The target was the transcription factor Pcc1.

Target sequence: MKLSLDIPVAEIRNLNQIIDLEMKDVVGRSRMDISNDEENYHINIESPDMASFKAAVSSITRWLIIIKRIEEVN

Starting nanobody, numbered sequentially along its chain: QVQLVESGGGLVQAGGSLRLSCAASGFTISRYSSAWYRQAPGKEREWVAAIDGISGSIRYADSVKGRFTISRDNAKNTVYLQMNSLKPEDTAVYYCNVTLEFKSGFEIHYWGQGTQVTVSA

The predicted pose of the binder on its target:
Amino acid sequence: MKLSLDIPVAEIRNLNQIIDLEMKDVVGRSRMDISNDEENYHINIESPDMASFKAAVSSITRWLIIIKRIEEVN
Amino acid sequence: QVQLVESGGGLVQAGGSLRLSCAASGFTISRYSSAWYRQAPGKEREWVAAIDGISGSIRYADSVKGRFTISRDNAKNTVYLQMNSLKPEDTAVYYCNVTLEFKSGFEIHYWGQGTQVTVSA
């Protein structure tokens, strides 16, 4: 299973900090590849099975929600 | 923002040397495995050298052993690749990779944009 996301760098200020905090609860054996240009993060996810894919997508969704909440408070 | 930026590439004659740098911003590389990959025209990206994030062990691809040295300066948040005795076969775009591996087997790979190395005969 594969998923690709492009997210503007302006939309995410604290990507690594949120990943570090939230990755303690991550399950499954997915691989995430992250690169960026001047405008976007390019995020690619490869999962060996559907369960790992569901877990990876759930984690990313939760990370995005947390990031947006932090940006709203500030 | 999280970013890896490679530099130090260029044109060099066979037998020459280059030192590549990979400067990281937005995170601390000392927590992660660091690696260099390269991709020649028409070929797949291949692994070159790595520093393991857990053990600190250094490993090299057979094609570069004895010629290339990977190192890391945690104070400068930078990974280096010293390339000596360069051959035309070393011509490629060189990519920095930083990897965080979790107990579950989940991996996060950060990639730079690459720096071109061209070795002329």

All structures and binding changes described here are a computational model's predictions, not experimental observations.

## Candidate 1

With p.Ser104Thr+p.His109Arg, both in the binder's CDR3, computed binding went up sharply. His109 had rested against target Arg31 and Asp33 while its backbone hydrogen-bonded to the same strand. Arg109 kept these contacts and added a salt bridge to Asp33, which plausibly outweighed the nearby positive charge of Arg31. Ser104 had touched target Val27 and hydrogen-bonded to the Gly28 backbone; Thr104 shifted along that loop to Asp25 and Val26, bonding to the Val26 backbone. Their separate contributions were unknown, and the pair became the best design so far.

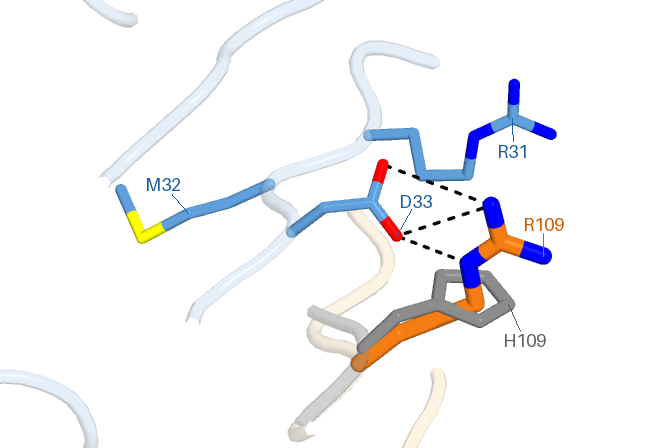
The p.His109Arg substitution beside target Arg31, Met32 and Asp33, with the old side chain gray, the new one orange and target residues blue. Here and below, any dashes link polar atoms that lie close in one sampled model; the text goes by what most predictions agree on, which may be fewer bonds.

## Candidate 2

The combination p.Arg31Asp+p.Ile54Lys+p.Ile108Val was more likely to bind, by the model. In CDR1, the binder's Arg31 gave up a salt bridge to target Asp20, and its replacement found no lasting partner. CDR2 position 54 stayed clear of the target, while Val108 in CDR3 touched target Ile19 and Met32 just as isoleucine had. Binder Phe102 gained contact with target Asp20, and Tyr110 lost a hydrogen bond to target Asn16. These changes did not readily explain the gain. All three substitutions were carried forward.

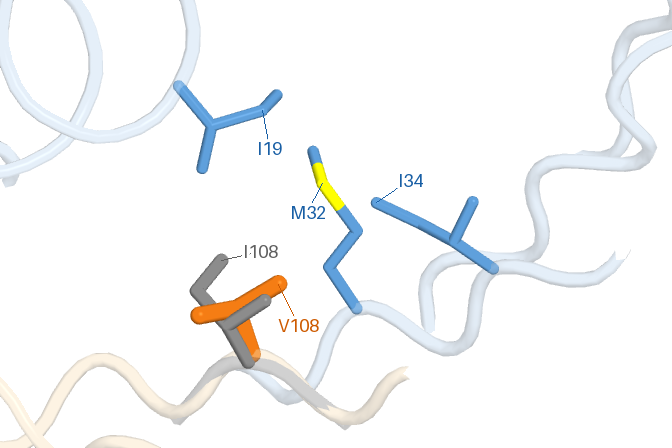
The p.Ile108Val substitution with target Ile19, Met32 and Ile34.

## Candidate 3

Restoring the original CDR3 with p.Thr104Ser+p.Val108Ile+p.Arg109His sent computed binding down steeply. His109 lacked the salt bridge to target Asp33, and Ser104 moved back toward target Val27 and Gly28. Ile108 reached further than valine, adding target Met23 and Ile34, but the extra contact did not rescue the design. The lost salt bridge was a plausible cause, though it was not tested alone. Candidate 2 remained the best design so far.

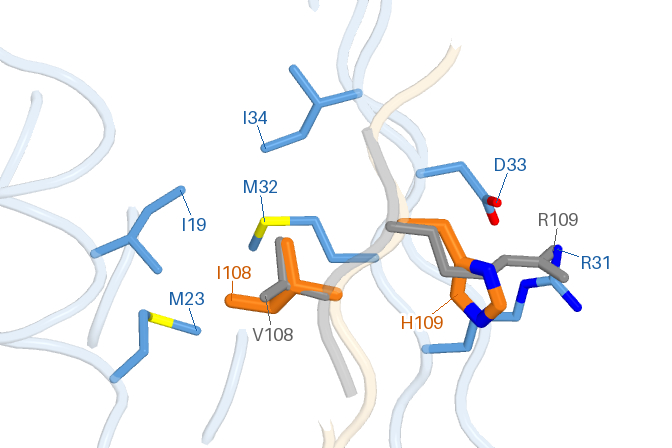
The p.Arg109His and p.Val108Ile substitutions with target Ile19, Met23 and Arg31 through Ile34.

## Candidate 4

A single CDR3 substitution, p.Gly105Ser, made the nanobody much less likely to bind, by the model. Gly105 had only grazed the target loop from Gly28 to Ser30, yet the serine variant could not be placed reliably. Glycine allows backbone angles that other residues resist, so its role may have been to let CDR3 turn.

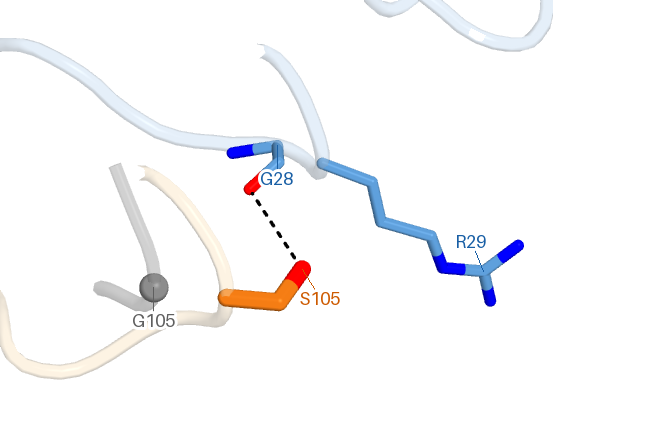
The p.Gly105Ser substitution near target Gly28 and Arg29.

## Candidate 5

At the same position, p.Gly105Tyr brought computed binding far down. The ring made no more than glycine's glancing contact with the target loop. Binder Glu107 gained a salt bridge to target Arg31, but Phe106 lost its backbone hydrogen bond to target Gly28, and Val2 and Phe27 also lost contacts. With small and large replacements both faring badly, backbone shape seemed a likelier explanation than bulk alone. Glycine stayed.

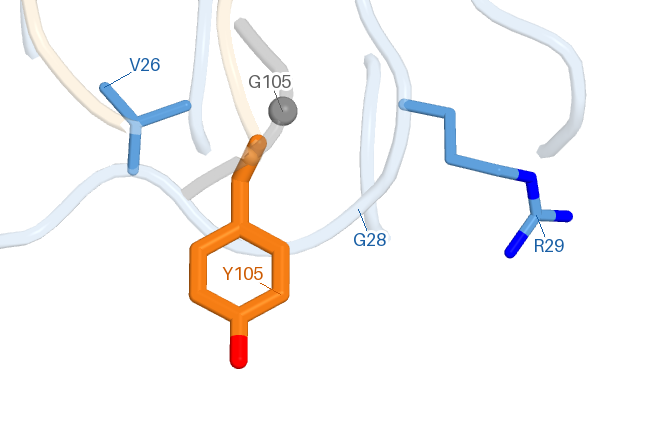
The p.Gly105Tyr substitution near target Val26, Gly28 and Arg29.

## Candidate 6

Computed binding went up with p.Ser55Thr in CDR2. Neither serine nor threonine made a persistent contact with the target. The gains appeared at the binder's N-terminus, where Gln1 hydrogen-bonded to target Asn36, and Gln3 lay against Asn36 and bonded to target Glu38. Any effect was presumably indirect, and the contacts did not show how it arose. This became the best design so far.

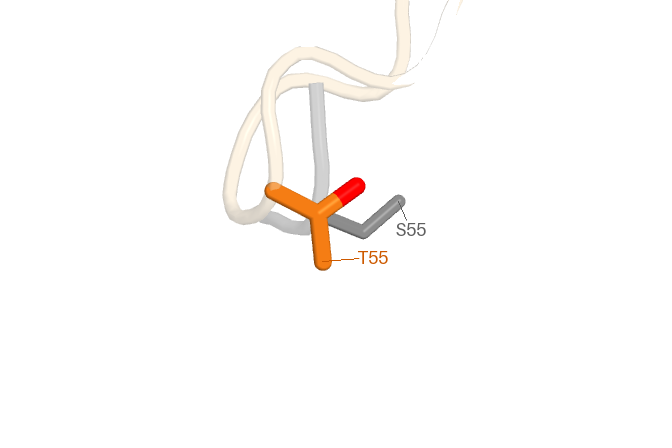
The p.Ser55Thr substitution, with no target residue close enough to draw.

## Candidate 7

The CDR3 pair p.Gly105Arg+p.Tyr110Leu was far less likely to bind, by the model, and yielded no dependable structure of the complex. In the best design so far, Tyr110 again hydrogen-bonded to target Asn16 and leaned on target Ile34. Leucine has no polar group for that bond, but losing Gly105 had already proved costly and could have sufficed.

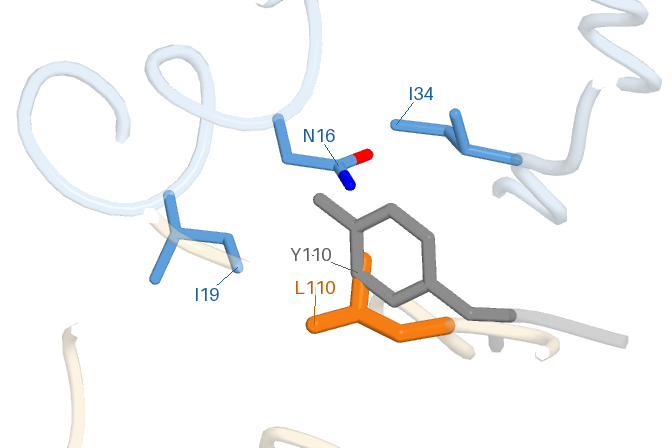
The p.Tyr110Leu substitution with target Asn16, Ile19 and Ile34.

## Candidate 8

For p.Gly26Asp+p.Phe102Trp+p.Arg109Gly, computed binding went down. CDR1 position 26 still just brushed target Asn16, and Trp102 covered the same target Asp20, Met23 and Lys24 as phenylalanine. Gly109 preserved the backbone hydrogen bonds to target Met32 and Ile34 but lost all side-chain contact, including the Asp33 salt bridge. That was the clearest local loss, although the binder's N-terminal contacts also rearranged. None of the three was kept.

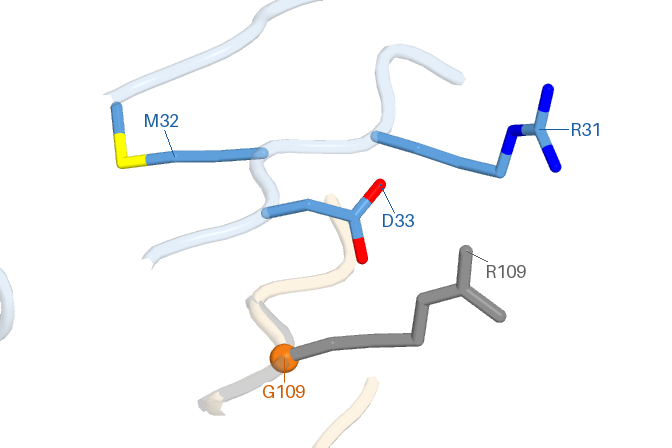
The p.Arg109Gly substitution opposite target Arg31, Met32 and Asp33.

## Candidate 9

Introducing p.Phe106Trp in CDR3 caused a large drop in computed binding. Phe106 had nestled among target Met23, Val26, Ser30 and Met32, with a backbone hydrogen bond to Gly28. Tryptophan reached additionally to target Ile45 and Ala56 but lost that bond, while binder Gln1 and Val2 lost theirs to target Asn36. The larger ring may have fitted only by shifting the binder, so touching more residues brought no benefit.

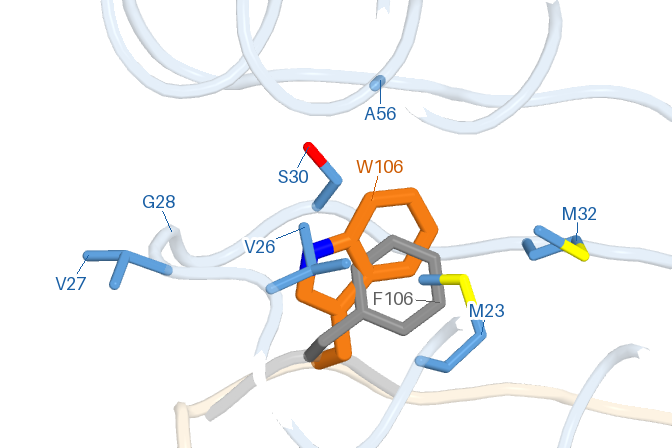
The p.Phe106Trp substitution among target Met23, Val26, Gly28, Ser30, Met32 and Ala56.

## Candidate 10

The model rated p.Tyr32Ser+p.Tyr110Phe much less likely to bind. Both binder tyrosines, in CDR1 and CDR3 respectively, had hydrogen-bonded to Asn16 on the target's helix. Ser32 fell out of contact, and Phe110, lacking the hydroxyl, made only nonpolar contacts with target Ile19 and Ile34. A new backbone bond from binder Gly26 to Asn16 apparently could not compensate. The result suggested that the tyrosine bonds mattered, without showing which mattered more.

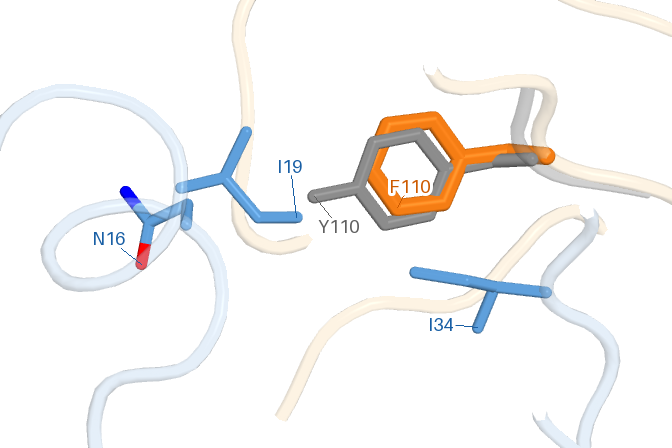
The p.Tyr110Phe substitution with target Asn16, Ile19 and Ile34.

## Candidate 11

With p.Val108Glu, computed binding went down heavily, and the model settled on no trustworthy arrangement. Val108 had sat against target Ile19 in a hydrophobic patch. Burying a carboxylate there would strip away its water without offering a compensating charge, a likely reason for the loss.

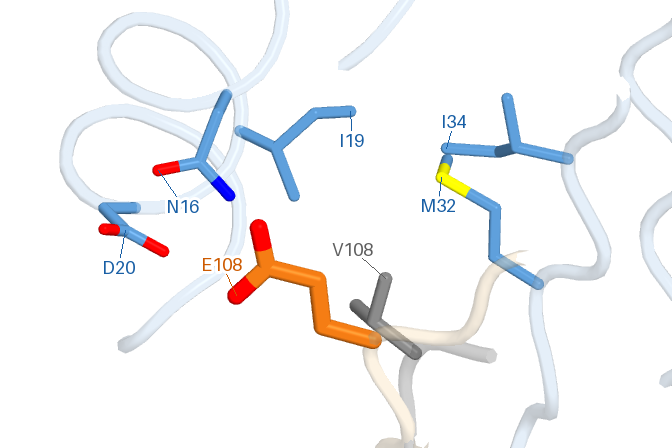
The p.Val108Glu variant laid onto the earlier design's pose, near target Ile19, Met32 and Ile34.

## Candidate 12

The CDR3 substitution p.Phe102Gln left the nanobody far less likely to bind, by the model. Phenylalanine had spanned target Asp20, Met23 and Lys24, whereas glutamine touched only Lys24. Binder Tyr32 also lost its hydrogen bond to target Asn16. A flexible polar chain seemed a poor replacement for a flat ring lying over the methionine at the helix end.

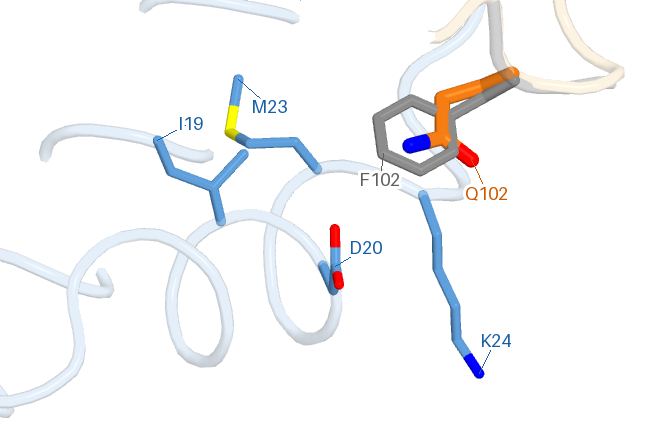
The p.Phe102Gln substitution with target Ile19, Asp20, Met23 and Lys24.

## Candidate 13

Computed binding fell a long way with p.Phe27Thr+p.Val108Trp. In CDR1, Thr27 lost the contact that phenylalanine had made with target Asn16. Trp108 extended beyond target Ile19 to Ile18, Met32, Ile34 and Trp63, while binder Gln1 and Val2 lost their hydrogen bonds to the target. The bulky ring may have levered the binder out of position, though the missing Phe27 could also have contributed.

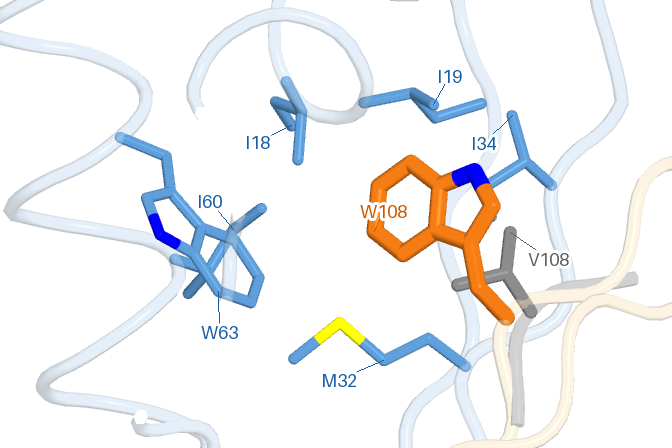
The p.Val108Trp substitution among target Ile18, Ile19, Met32, Ile34 and Trp63.

## Candidate 14

Together, p.Phe27Leu+p.Phe102Ala+p.Gly105Leu made binding much less likely, by the model. The complex was too uncertain to read new contacts from. The binder had given up the rings facing target Asn16 and Met23, as well as the CDR3 glycine, and any of these changes might have been responsible.

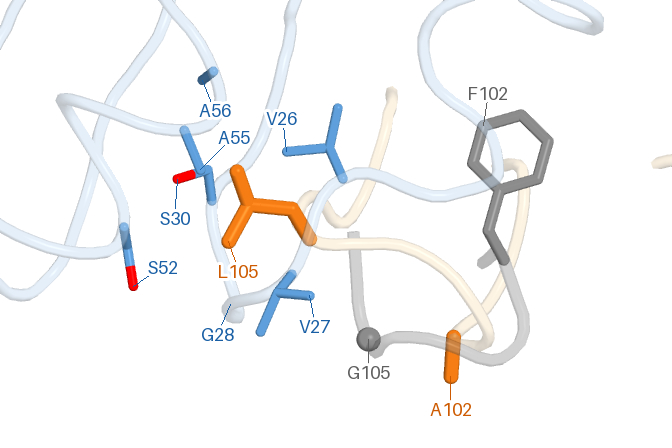
The variant with p.Gly105Leu and p.Phe102Ala laid onto the earlier design's pose, near target Val26, Val27, Gly28 and Ser30.

## Candidate 15

The neighboring substitutions p.Phe106Leu+p.Glu107Asp drove computed binding down sharply, and no reliable binding geometry emerged. Leucine offers less surface than Phe106 had presented to target Met23, Val26 and Met32. Glu107 had bonded through its backbone to target Ser30 and Met32, and aspartate is less suited to an extended strand. Either change could have unsettled this stretch.

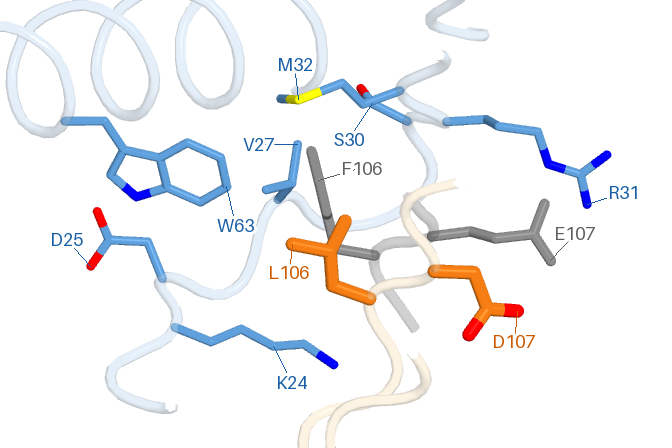
The p.Phe106Leu and p.Glu107Asp substitutions near target Val27, Ser30, Arg31 and Met32.

## Candidate 16

By the model, p.Phe102Tyr+p.Tyr110His was less likely to bind. His110 retained both the hydrogen bond to target Asn16 and the contact with target Ile34. Tyr102 gained a hydrogen bond to target Asp20 and still touched Lys24, but left Met23. Trading hydrophobic contact for a polar bond may have been unfavorable, though the smaller ring at 110 could share the blame.

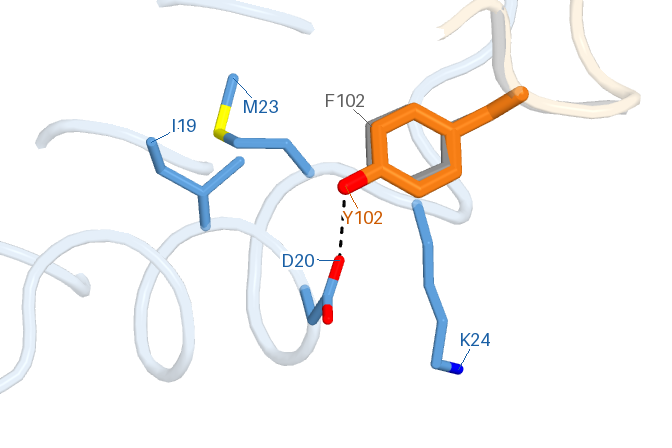
The p.Phe102Tyr substitution with target Ile19, Asp20, Met23 and Lys24.

## Candidate 17

On its own, p.Tyr110Met produced a large fall in computed binding. Methionine touched target Ile19 but lost tyrosine's hydrogen bond to Asn16 and its contact with Ile34. Binder Gln1 and Gln3 also let go of target Asn36. This isolated the importance of Tyr110, and suggested that hydrophobicity alone could not replace a ring bearing a hydrogen-bonding group.

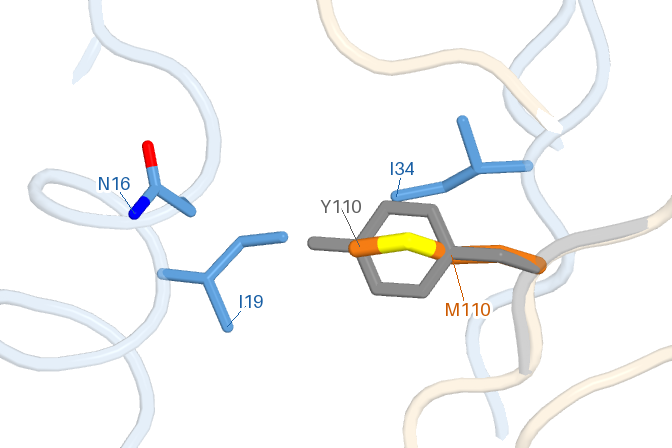
The p.Tyr110Met substitution with target Asn16, Ile19 and Ile34.

## Candidate 18

The pair p.Phe27Val+p.Phe106Arg was far less likely to bind, by the model, which could not position it with any certainty. Arginine would bring a charge into the largely nonpolar site formed by target Met23, Val26 and Met32, while valine would shorten the binder's reach toward target Asn16. Their effects could not be separated.

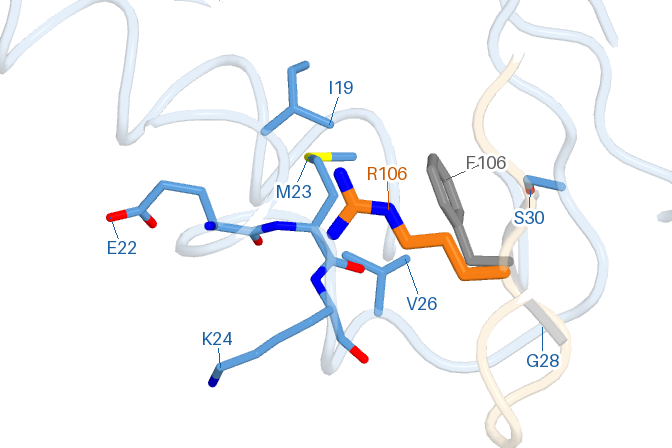
The variant with p.Phe106Arg laid onto the earlier design's pose, near target Glu22, Met23, Val26 and Ser30.

## Candidate 19

Computed binding went down with p.Val108Ile. Isoleucine added contact with target Met32 to valine's contact with Ile19, but binder Gln1 and Gln3 lost their hydrogen bonds to target Asn36 and Glu38. Even one extra carbon may have altered how the binder sat. The result suggested that valine had contributed to the gain in candidate 2.

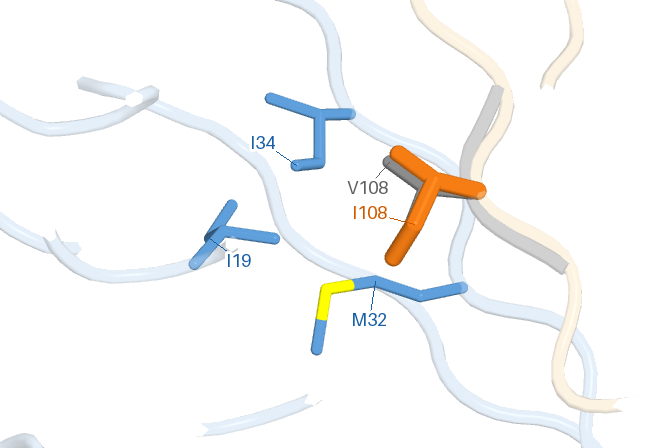
The p.Val108Ile substitution with target Ile19, Met32 and Ile34.

## The final design and what the predictions favored

Candidate 6 was the best overall, carrying p.Arg31Asp+p.Ile54Lys+p.Ser55Thr+p.Ser104Thr+p.Ile108Val+p.His109Arg. Its computed binding was far above that of the starting nanobody, and its interface was predicted with confidence.

Final sequence: QVQLVESGGGLVQAGGSLRLSCAASGFTISDYSSAWYRQAPGKEREWVAAIDGKTGSIRYADSVKGRFTISRDNAKNTVYLQMNSLKPEDTAVYYCNVTLEFKTGFEVRYWGQGTQVTVSA

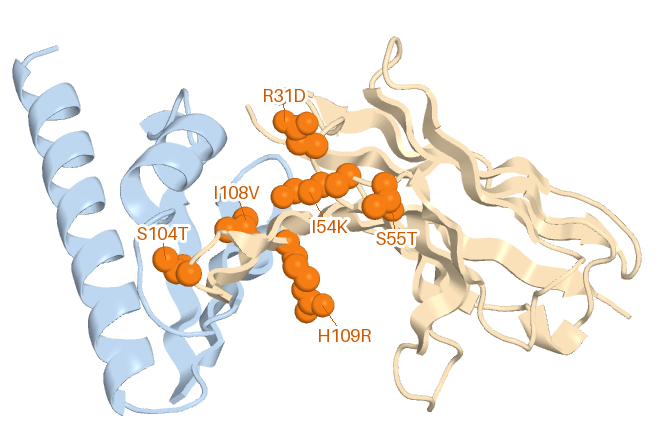
The final complex, with the target pale blue, the binder pale orange and side chains that differ from the start as orange spheres.

The predictions favored a CDR3 whose backbone paired with the target from Ser30 to Ile34, through binder Glu107, Arg109 and framework Trp111. Arginine at 109 complemented target Asp33, and threonine at 104 hydrogen-bonded to the target's loop, although neither was tested alone. Glycine was preferred at 105 over every replacement tried.

On the hydrophobic surface, the model favored closely sized side chains: Phe102 over target Met23, Phe106 among Met23, Val26 and Met32, and a small Val108 against Ile19. Target Asn16 was best served by hydrogen bonds from binder Tyr110 and Tyr32 with Phe27 alongside, the evidence being strongest for Tyr110. The binder's N-terminal residues held the edge around target Asn36, Glu38 and Tyr41, and often lost contacts in poorer candidates. Thr55 helped without touching the target.

The predictions argued against extra bulk or charge at 106 and 108, polar replacements for Phe102, any side chain at 105, and losing the hydrogen-bonding ring at 110.